Biochemist: A phenylalanine sits on one of the target's helices, amid aromatic and charged neighbours. What protein is this?

Structural biologist: A Chryseobacterium protein containing an Activator of Hsp90 ATPase homologue 1/2-like C-terminal domain.

Biochemist: The target sequence is MDNSFSILHNLEVDATLENVFQMVSVPEFLNEWWTHYCQGTPEPDSEYTFEFSETDILKGKVSKLSAPYEIEFLITEGDKDWIGTKVGFILEETGKGVRISFHHTEWKNTNEHFRQTSFCWALYLRILRKFVEEGLHVPYKDRYTY

The starting 65-residue minibinder is MPKDYENMSPEVIKLFEEGLDEILEIYEEGDKEAAREMLKDANFLKKNKSLKEKIKKLQKIISED

Folding the sequences together gives this model.
């Protein structure tokens, strides 16, 4: 019996469906909360490059896409324990905002890197929420120039 | 994902600090078990000198009991 382990996170974001989908699919917006540099386009089977440094580069192939409701990446290059895993976002309007159902599935074991990755995802998703919601609700966001 | 937790840039450290503040917020809102689990998973960030003291303070407030 093969083991397959998953990182699952759910959160609500007070934003539009379009904004949230852009934050998880458009390279320019992925750079705001996750990557240092990203290339890609949200098309079926297209390849994204997720760069964190010159020596820390992930690649993923879009394995599911239903804009603006879902995007999933099959990780094809990077750390050995990430290769073959899938990172995905499912979005639902809730009347007050958007529910993000995040998954990072198909891990072969729950090593220390799995646990660290789980925390980092939970943290970055909450940072995504904070940036999106503060830009919508905080009139002084420009005090912190980027 | 950042992999060099000891040598993160000030910008990444700031993002992590804001996320750690959320752990306390979750704790104070009443989801204490969720906050405790998040803090346990965050323990590896003690490798970063700028984050170490914040994590120790959160552990005193949240751990426990």

Structural biologist: All structures and outcomes here are computed, not measured. The starting design, our first lead, has no reliable docked position.

Biochemist: Is E22Q, in the binder's first helix, predicted to bind tighter or looser?

Structural biologist: Neither; it is about equal. The swap removes a negative charge, but the binder still finds no definite placement, so the lead stays.

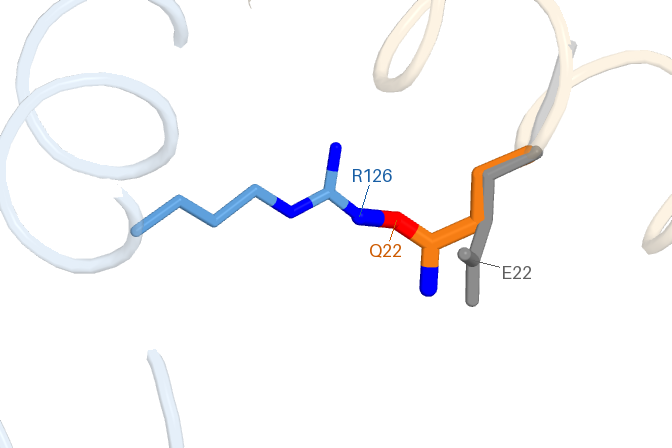
E22Q near target R126, old binder overlaid on the new pose, with the old side chain gray, the new orange and target residues blue. Here and below, any dashes link polar atoms that lie close in one sampled model; the discussion ignores those that don't recur across predictions.

Biochemist: Would P2N/F44R bind less well than the current lead?

Structural biologist: Yes, less well, by prediction. It replaces a proline in the N-terminal loop and trades a second-helix aromatic for a charge. Neither design docks reliably, so contacts cannot explain the drop.

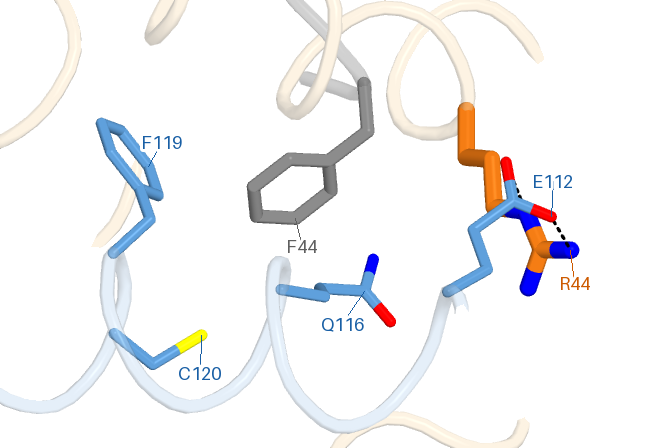
F44R with target E112, Q116, F119 and C120.

Biochemist: Is Y5M/E22K/A42V/F44L affinity-enhancing, affinity-reducing or neutral?

Structural biologist: Affinity-reducing, as modelled. Aromatic rings leave the loop and second helix, a charge reverses and an alanine grows. With docking still uncertain, no swap can be singled out.

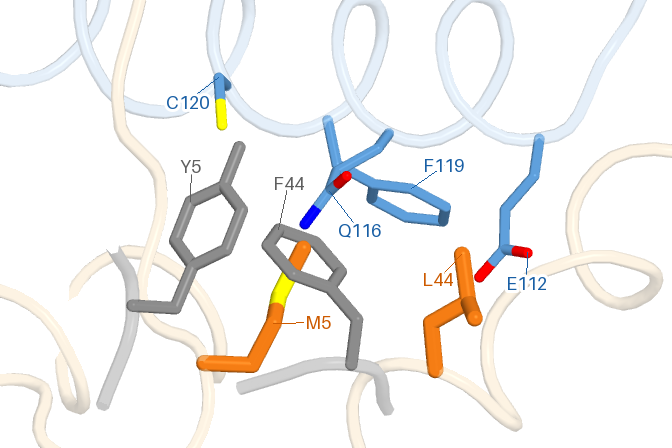
F44L and Y5M with target E112, Q116, F119 and C120.

Biochemist: Does K3R/G19L bind less well than the current lead?

Structural biologist: No, it is predicted to bind far better and becomes the lead. A definite complex appears, with binder R3 forming a salt bridge to target D79. In the first helix, L19 lies against target F119, A122, L123 and R126. Leucine offers a greasy surface that glycine lacks and favors helix formation, though the swaps' contributions are not separated here.

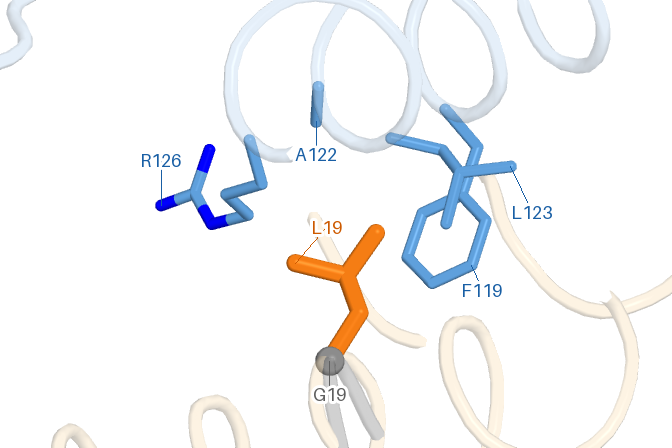
G19L with target F119, A122, L123 and R126, old binder overlaid on the new pose.

Biochemist: Is F44Q tolerated without loss of affinity?

Structural biologist: No, predicted affinity falls sharply. The binder's ring covers target Q116, F119 and C120, whereas glutamine keeps only Q116. The binder shifts, and its loop loses contacts with target Y124, D79 and Y144. That nonpolar cover probably helps position the whole binder.

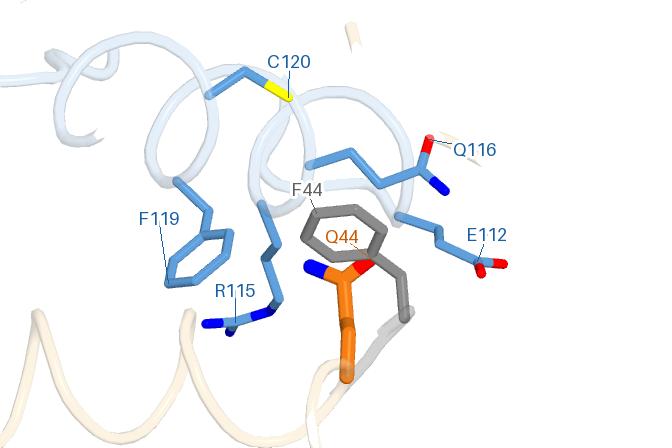
F44Q with target E112, R115, Q116, F119 and C120.

Biochemist: Does P10S/I23Q/K40H/F44H leave binding better or worse?

Structural biologist: Much worse in the prediction, with no dependable docking. In the lead, P10 grazes target T145, K40 sits near the similarly charged R115, and I23 and F44 both touch F119. Making those last positions more polar may outweigh any relief of repulsion.

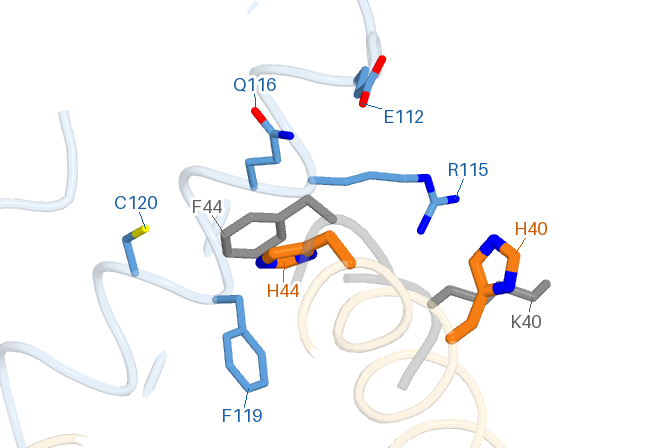
F44H and K40H with target E112, R115, Q116, F119 and C120.

Biochemist: Is Y5S/S9D a tighter or looser binder?

Structural biologist: Looser, as computed. Binder Y5 rests on target C120, while serine makes no lasting contact. Binder S9 hydrogen-bonds to the backbone of target D142 and R143; aspartate loses these bonds and brings negative charge near D142. The binder shifts, gaining contacts around target Y144 but losing its N-terminal hold on W82 and Y124.

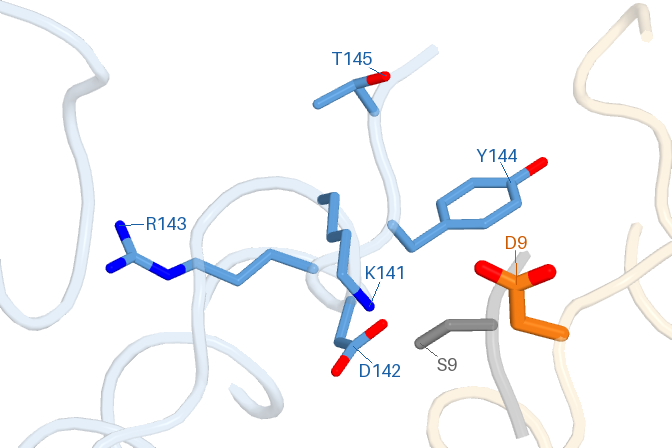
S9D with target K141, D142, R143, Y144 and T145.

Biochemist: Would M8L bind less well than the current lead?

Structural biologist: No, it is expected to bind better, and it is carried forward. Either side chain at this loop position leans on target Y144. Binder N7 gains contact with target Y146, while L20 loses F119. The less flexible leucine may settle the loop, though the contacts explain little.

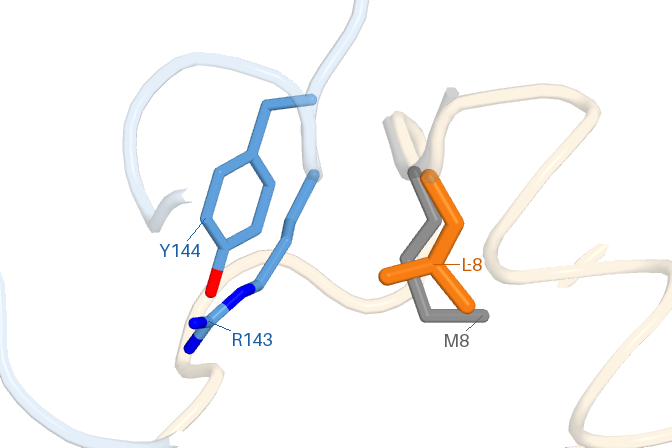
M8L with target R143 and Y144.

Biochemist: How would you classify E11Q/A42P?

Structural biologist: Strongly affinity-reducing in the model, leaving no trustworthy complex. In the lead, E11 touches target V138 and A42 touches F119. Proline could disrupt the second helix right at the interface, but its effect is not isolated.

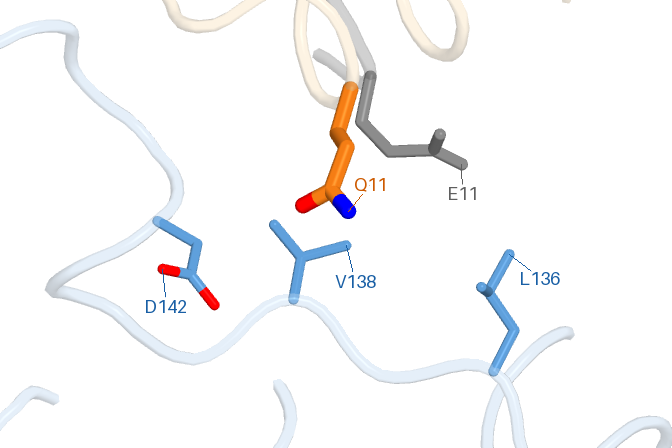
E11Q with target L136, V138 and D142.

Biochemist: Does S9L bind less well than the current lead?

Structural biologist: Yes, far less well by prediction. Leucine only brushes target K141 and Y144, and the serine's hydrogen bonds vanish. Binder L20 regains F119, but D4, L8 and E18 lose their links to target Y146, Y144 and R126. A small hydroxyl side chain seems to suit this close approach to the target's backbone.

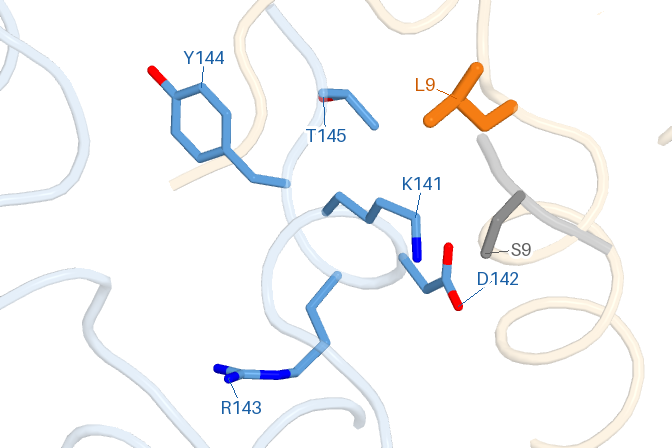
S9L with target K141, D142, R143, Y144 and T145.

Biochemist: Is E18D/E22F/E37D/D41T tolerated?

Structural biologist: No, computed affinity drops steeply and docking becomes uncertain. In the lead, E18 pairs with target R126 and K130, E22 with R126, and E37 and D41 with R115. Shortening or removing these acids together probably spoils the match to the target's positive charges.

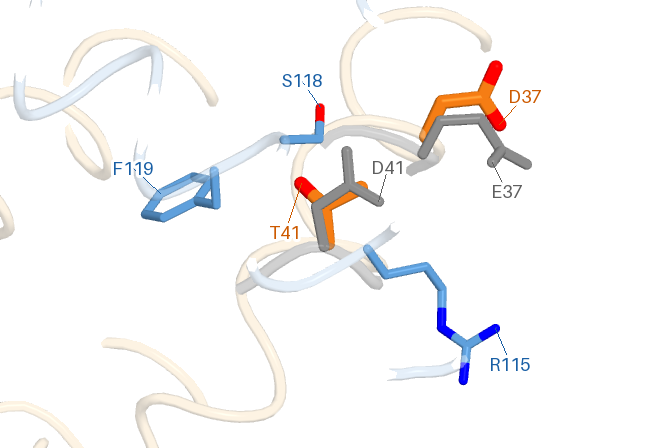
D41T and E37D with target R115, S118 and F119.

Biochemist: Tell me whether L19A makes binding better or worse.

Structural biologist: Far worse, as predicted. Leucine spans target F119, A122 and L123, but alanine reaches only F119, and a new contact between binder M1 and target C120 does not compensate. Alanine also favors helices, so leucine probably contributes by filling this patch.

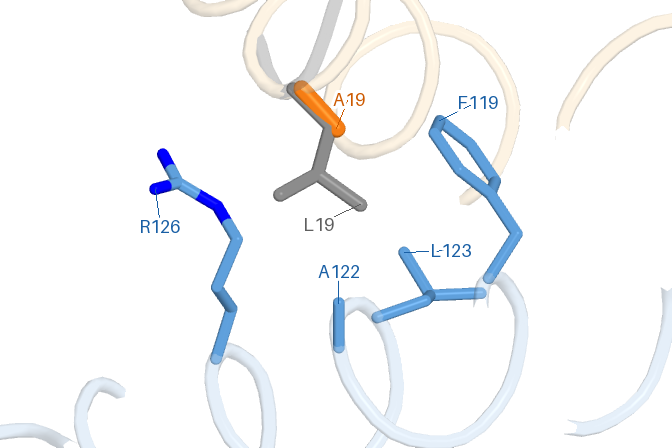
L19A with target F119, A122, L123 and R126.

Biochemist: And L19I, tighter or looser?

Structural biologist: Much looser in the model. Isoleucine touches the same target residues plus R126, while binder M1 gains C120 and K40 leaves R115. These contacts do not explain the loss. Branching next to the backbone may fit the patch or the helix poorly.

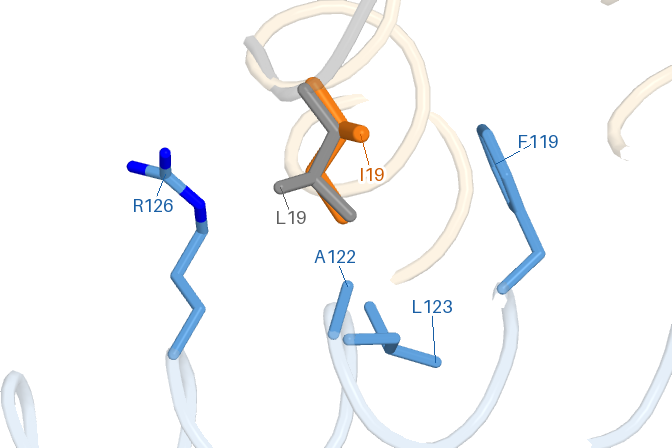
L19I with target F119, A122, L123 and R126.

Biochemist: Would S9R/F44N bind less well than the current lead?

Structural biologist: Yes, far less well, the prediction says, and without a settled placement. It removes both the serine that bonds to the target's backbone and the ring covering F119 and C120. Each position is already sensitive on its own, so either could be responsible.

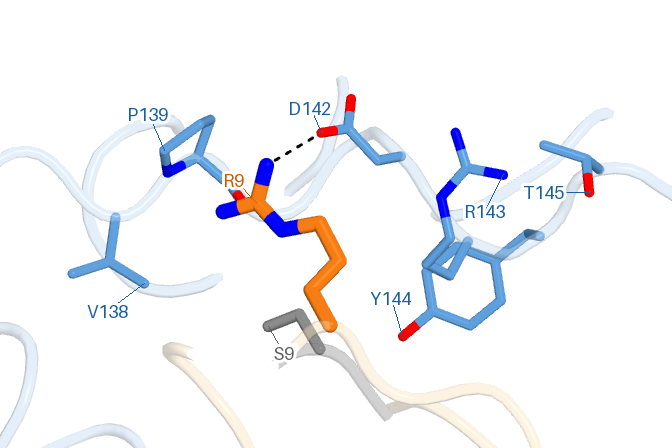
S9R with target V138, P139, D142, R143, Y144 and T145.

Biochemist: Does D41V count as enhancing, reducing or neutral?

Structural biologist: Strongly affinity-reducing, as computed. Valine still touches target R115 and F119 but cannot form aspartate's salt bridge to R115. Binder E37 also loses R115, E18 loses R126, and I23 loses F119. The aspartate appears to support a wider network.

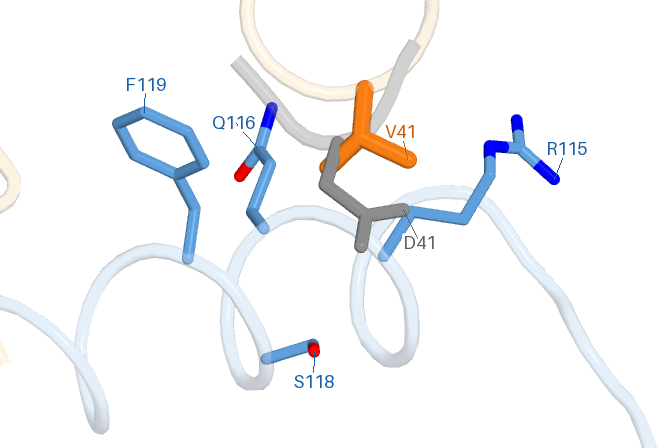
D41V with target R115, Q116, S118 and F119.

Biochemist: Does R3E/F16I/E18A/A42M bind less well?

Structural biologist: Yes, predicted binding is far weaker, with no credible docking. Binder R3 pairs with target D56 and D79, which would likely repel glutamate. The variant also removes E18's charge, changes F16 against target F119 and L123, and enlarges A42 beside F119. The blame cannot be divided.

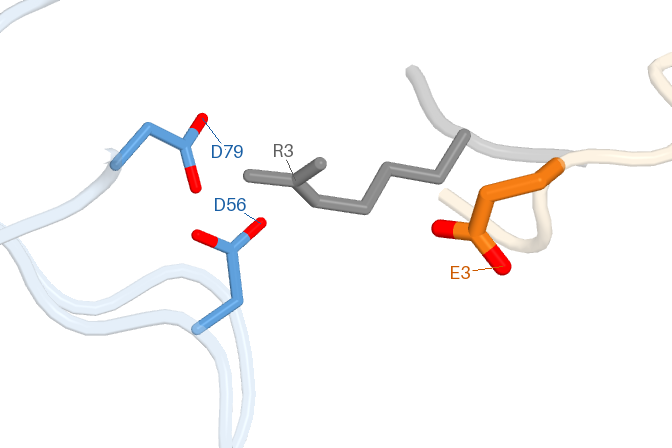
R3E with target D56 and D79, the variant overlaid on the earlier design's pose.

Biochemist: Is P2K/R3K tolerated without loss of affinity?

Structural biologist: No, modelled affinity falls. Binder P2 nestles against target C120, Y124 and Y144, but K2 merely skims Y146. K3 also lies by Y146, without arginine's salt bridges. The binder shifts, gaining contacts at target T145 and D142 while M1 leaves W82, W121 and Y124. A charge at position 2 may suit that aromatic surface poorly.

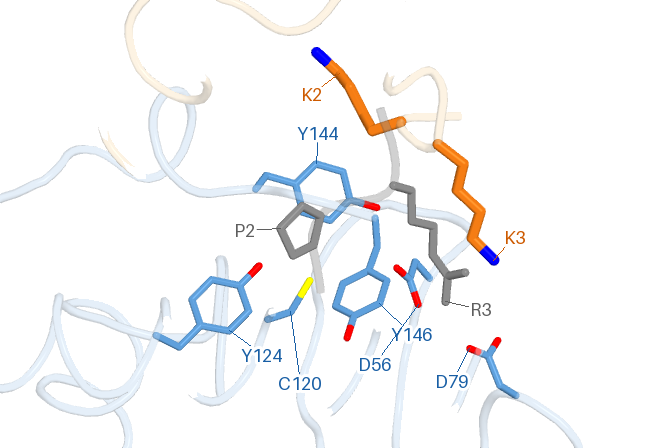
R3K and P2K with target D56, D79, C120, Y124, Y144 and Y146.

Biochemist: Does D41E leave binding better or worse?

Structural biologist: Worse, by prediction. Glutamate still touches target R115 and F119 and adds a hydrogen bond to S118, but neither it nor binder E37 now forms a salt bridge with R115. The charge is unchanged, so length apparently matters too.

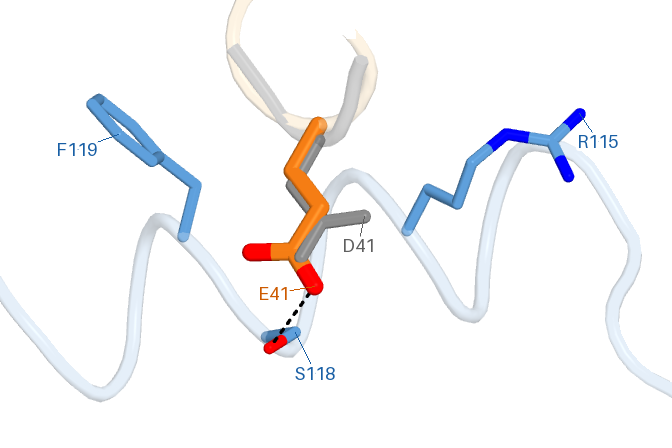
D41E with target R115, S118 and F119.

Biochemist: Is P2I/R3K/E11I/E17S tighter or looser than the current lead?

Structural biologist: Tighter, as predicted, so it takes the lead. Binder I2 gives up proline's contacts with target C120 and Y144, but stays against Y124 and adds a hydrogen bond to it through the backbone. K3 keeps the salt bridges to D56 and D79, so lysine can serve here. I11 touches target L136 as well as V138, a sensible nonpolar match, and L20 regains F119. Position 17 makes no persistent contact either way. No single swap can take the credit.

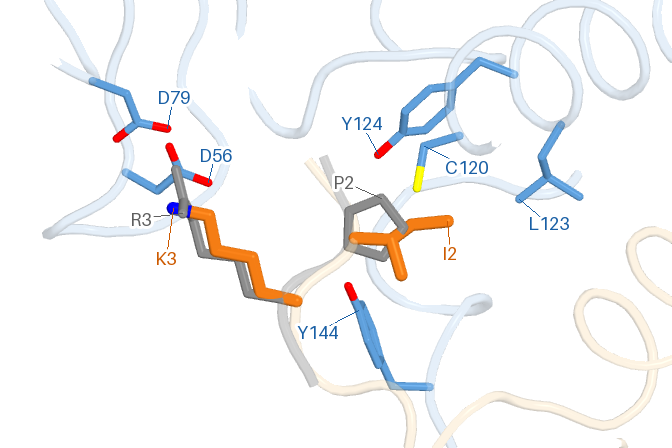
P2I and R3K with target D56, D79, C120, L123, Y124 and Y144.

Biochemist: Which design is best overall?

Structural biologist: That one, with a confidently modelled interface and far better predicted binding than the start. It carries P2I/M8L/E11I/E17S/G19L, with position 3 back to lysine.

Its sequence is MIKDYENLSPIVIKLFSELLDEILEIYEEGDKEAAREMLKDANFLKKNKSLKEKIKKLQKIISED

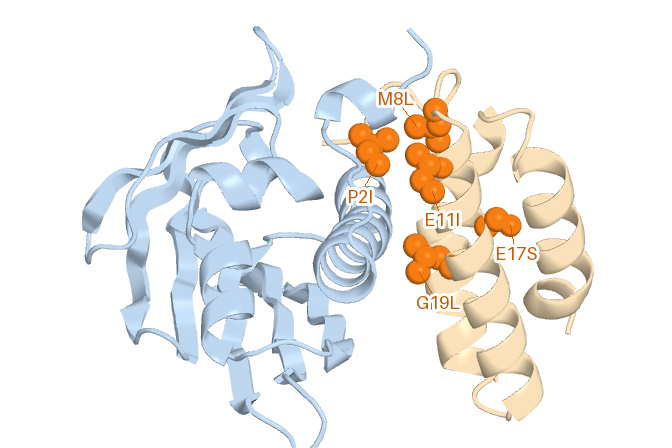
The final complex, target pale blue and binder pale orange, with side chains that differ from the start as orange spheres.

Biochemist: What does this target want from a binder?

Structural biologist: The predictions favor a nonpolar core around target F119 and L123. Binder L19 and F44 have the clearest support, with L15, F16, L20, I23, A42 and L45 around them. Acids border that core: binder E18 and E22 face target R126, E18 also reaches K130, and E37 and D41 face R115.

In the binder's loop, they favor nonpolar residues at 1 and 2 against target Y124, a positive charge at 3 for D56 and D79, leucine at 8 against Y144, and serine at 9 for backbone bonding. Isoleucine at 11 suits target L136 and V138, though it appears only alongside other swaps.

They disfavor shrinking L19 or branching it near the backbone, making position 44 polar, putting bulk or charge at 9, and lengthening or neutralizing D41. Even conservative swaps at 19 and 41 cost predicted affinity, so shape needs as much care as chemistry.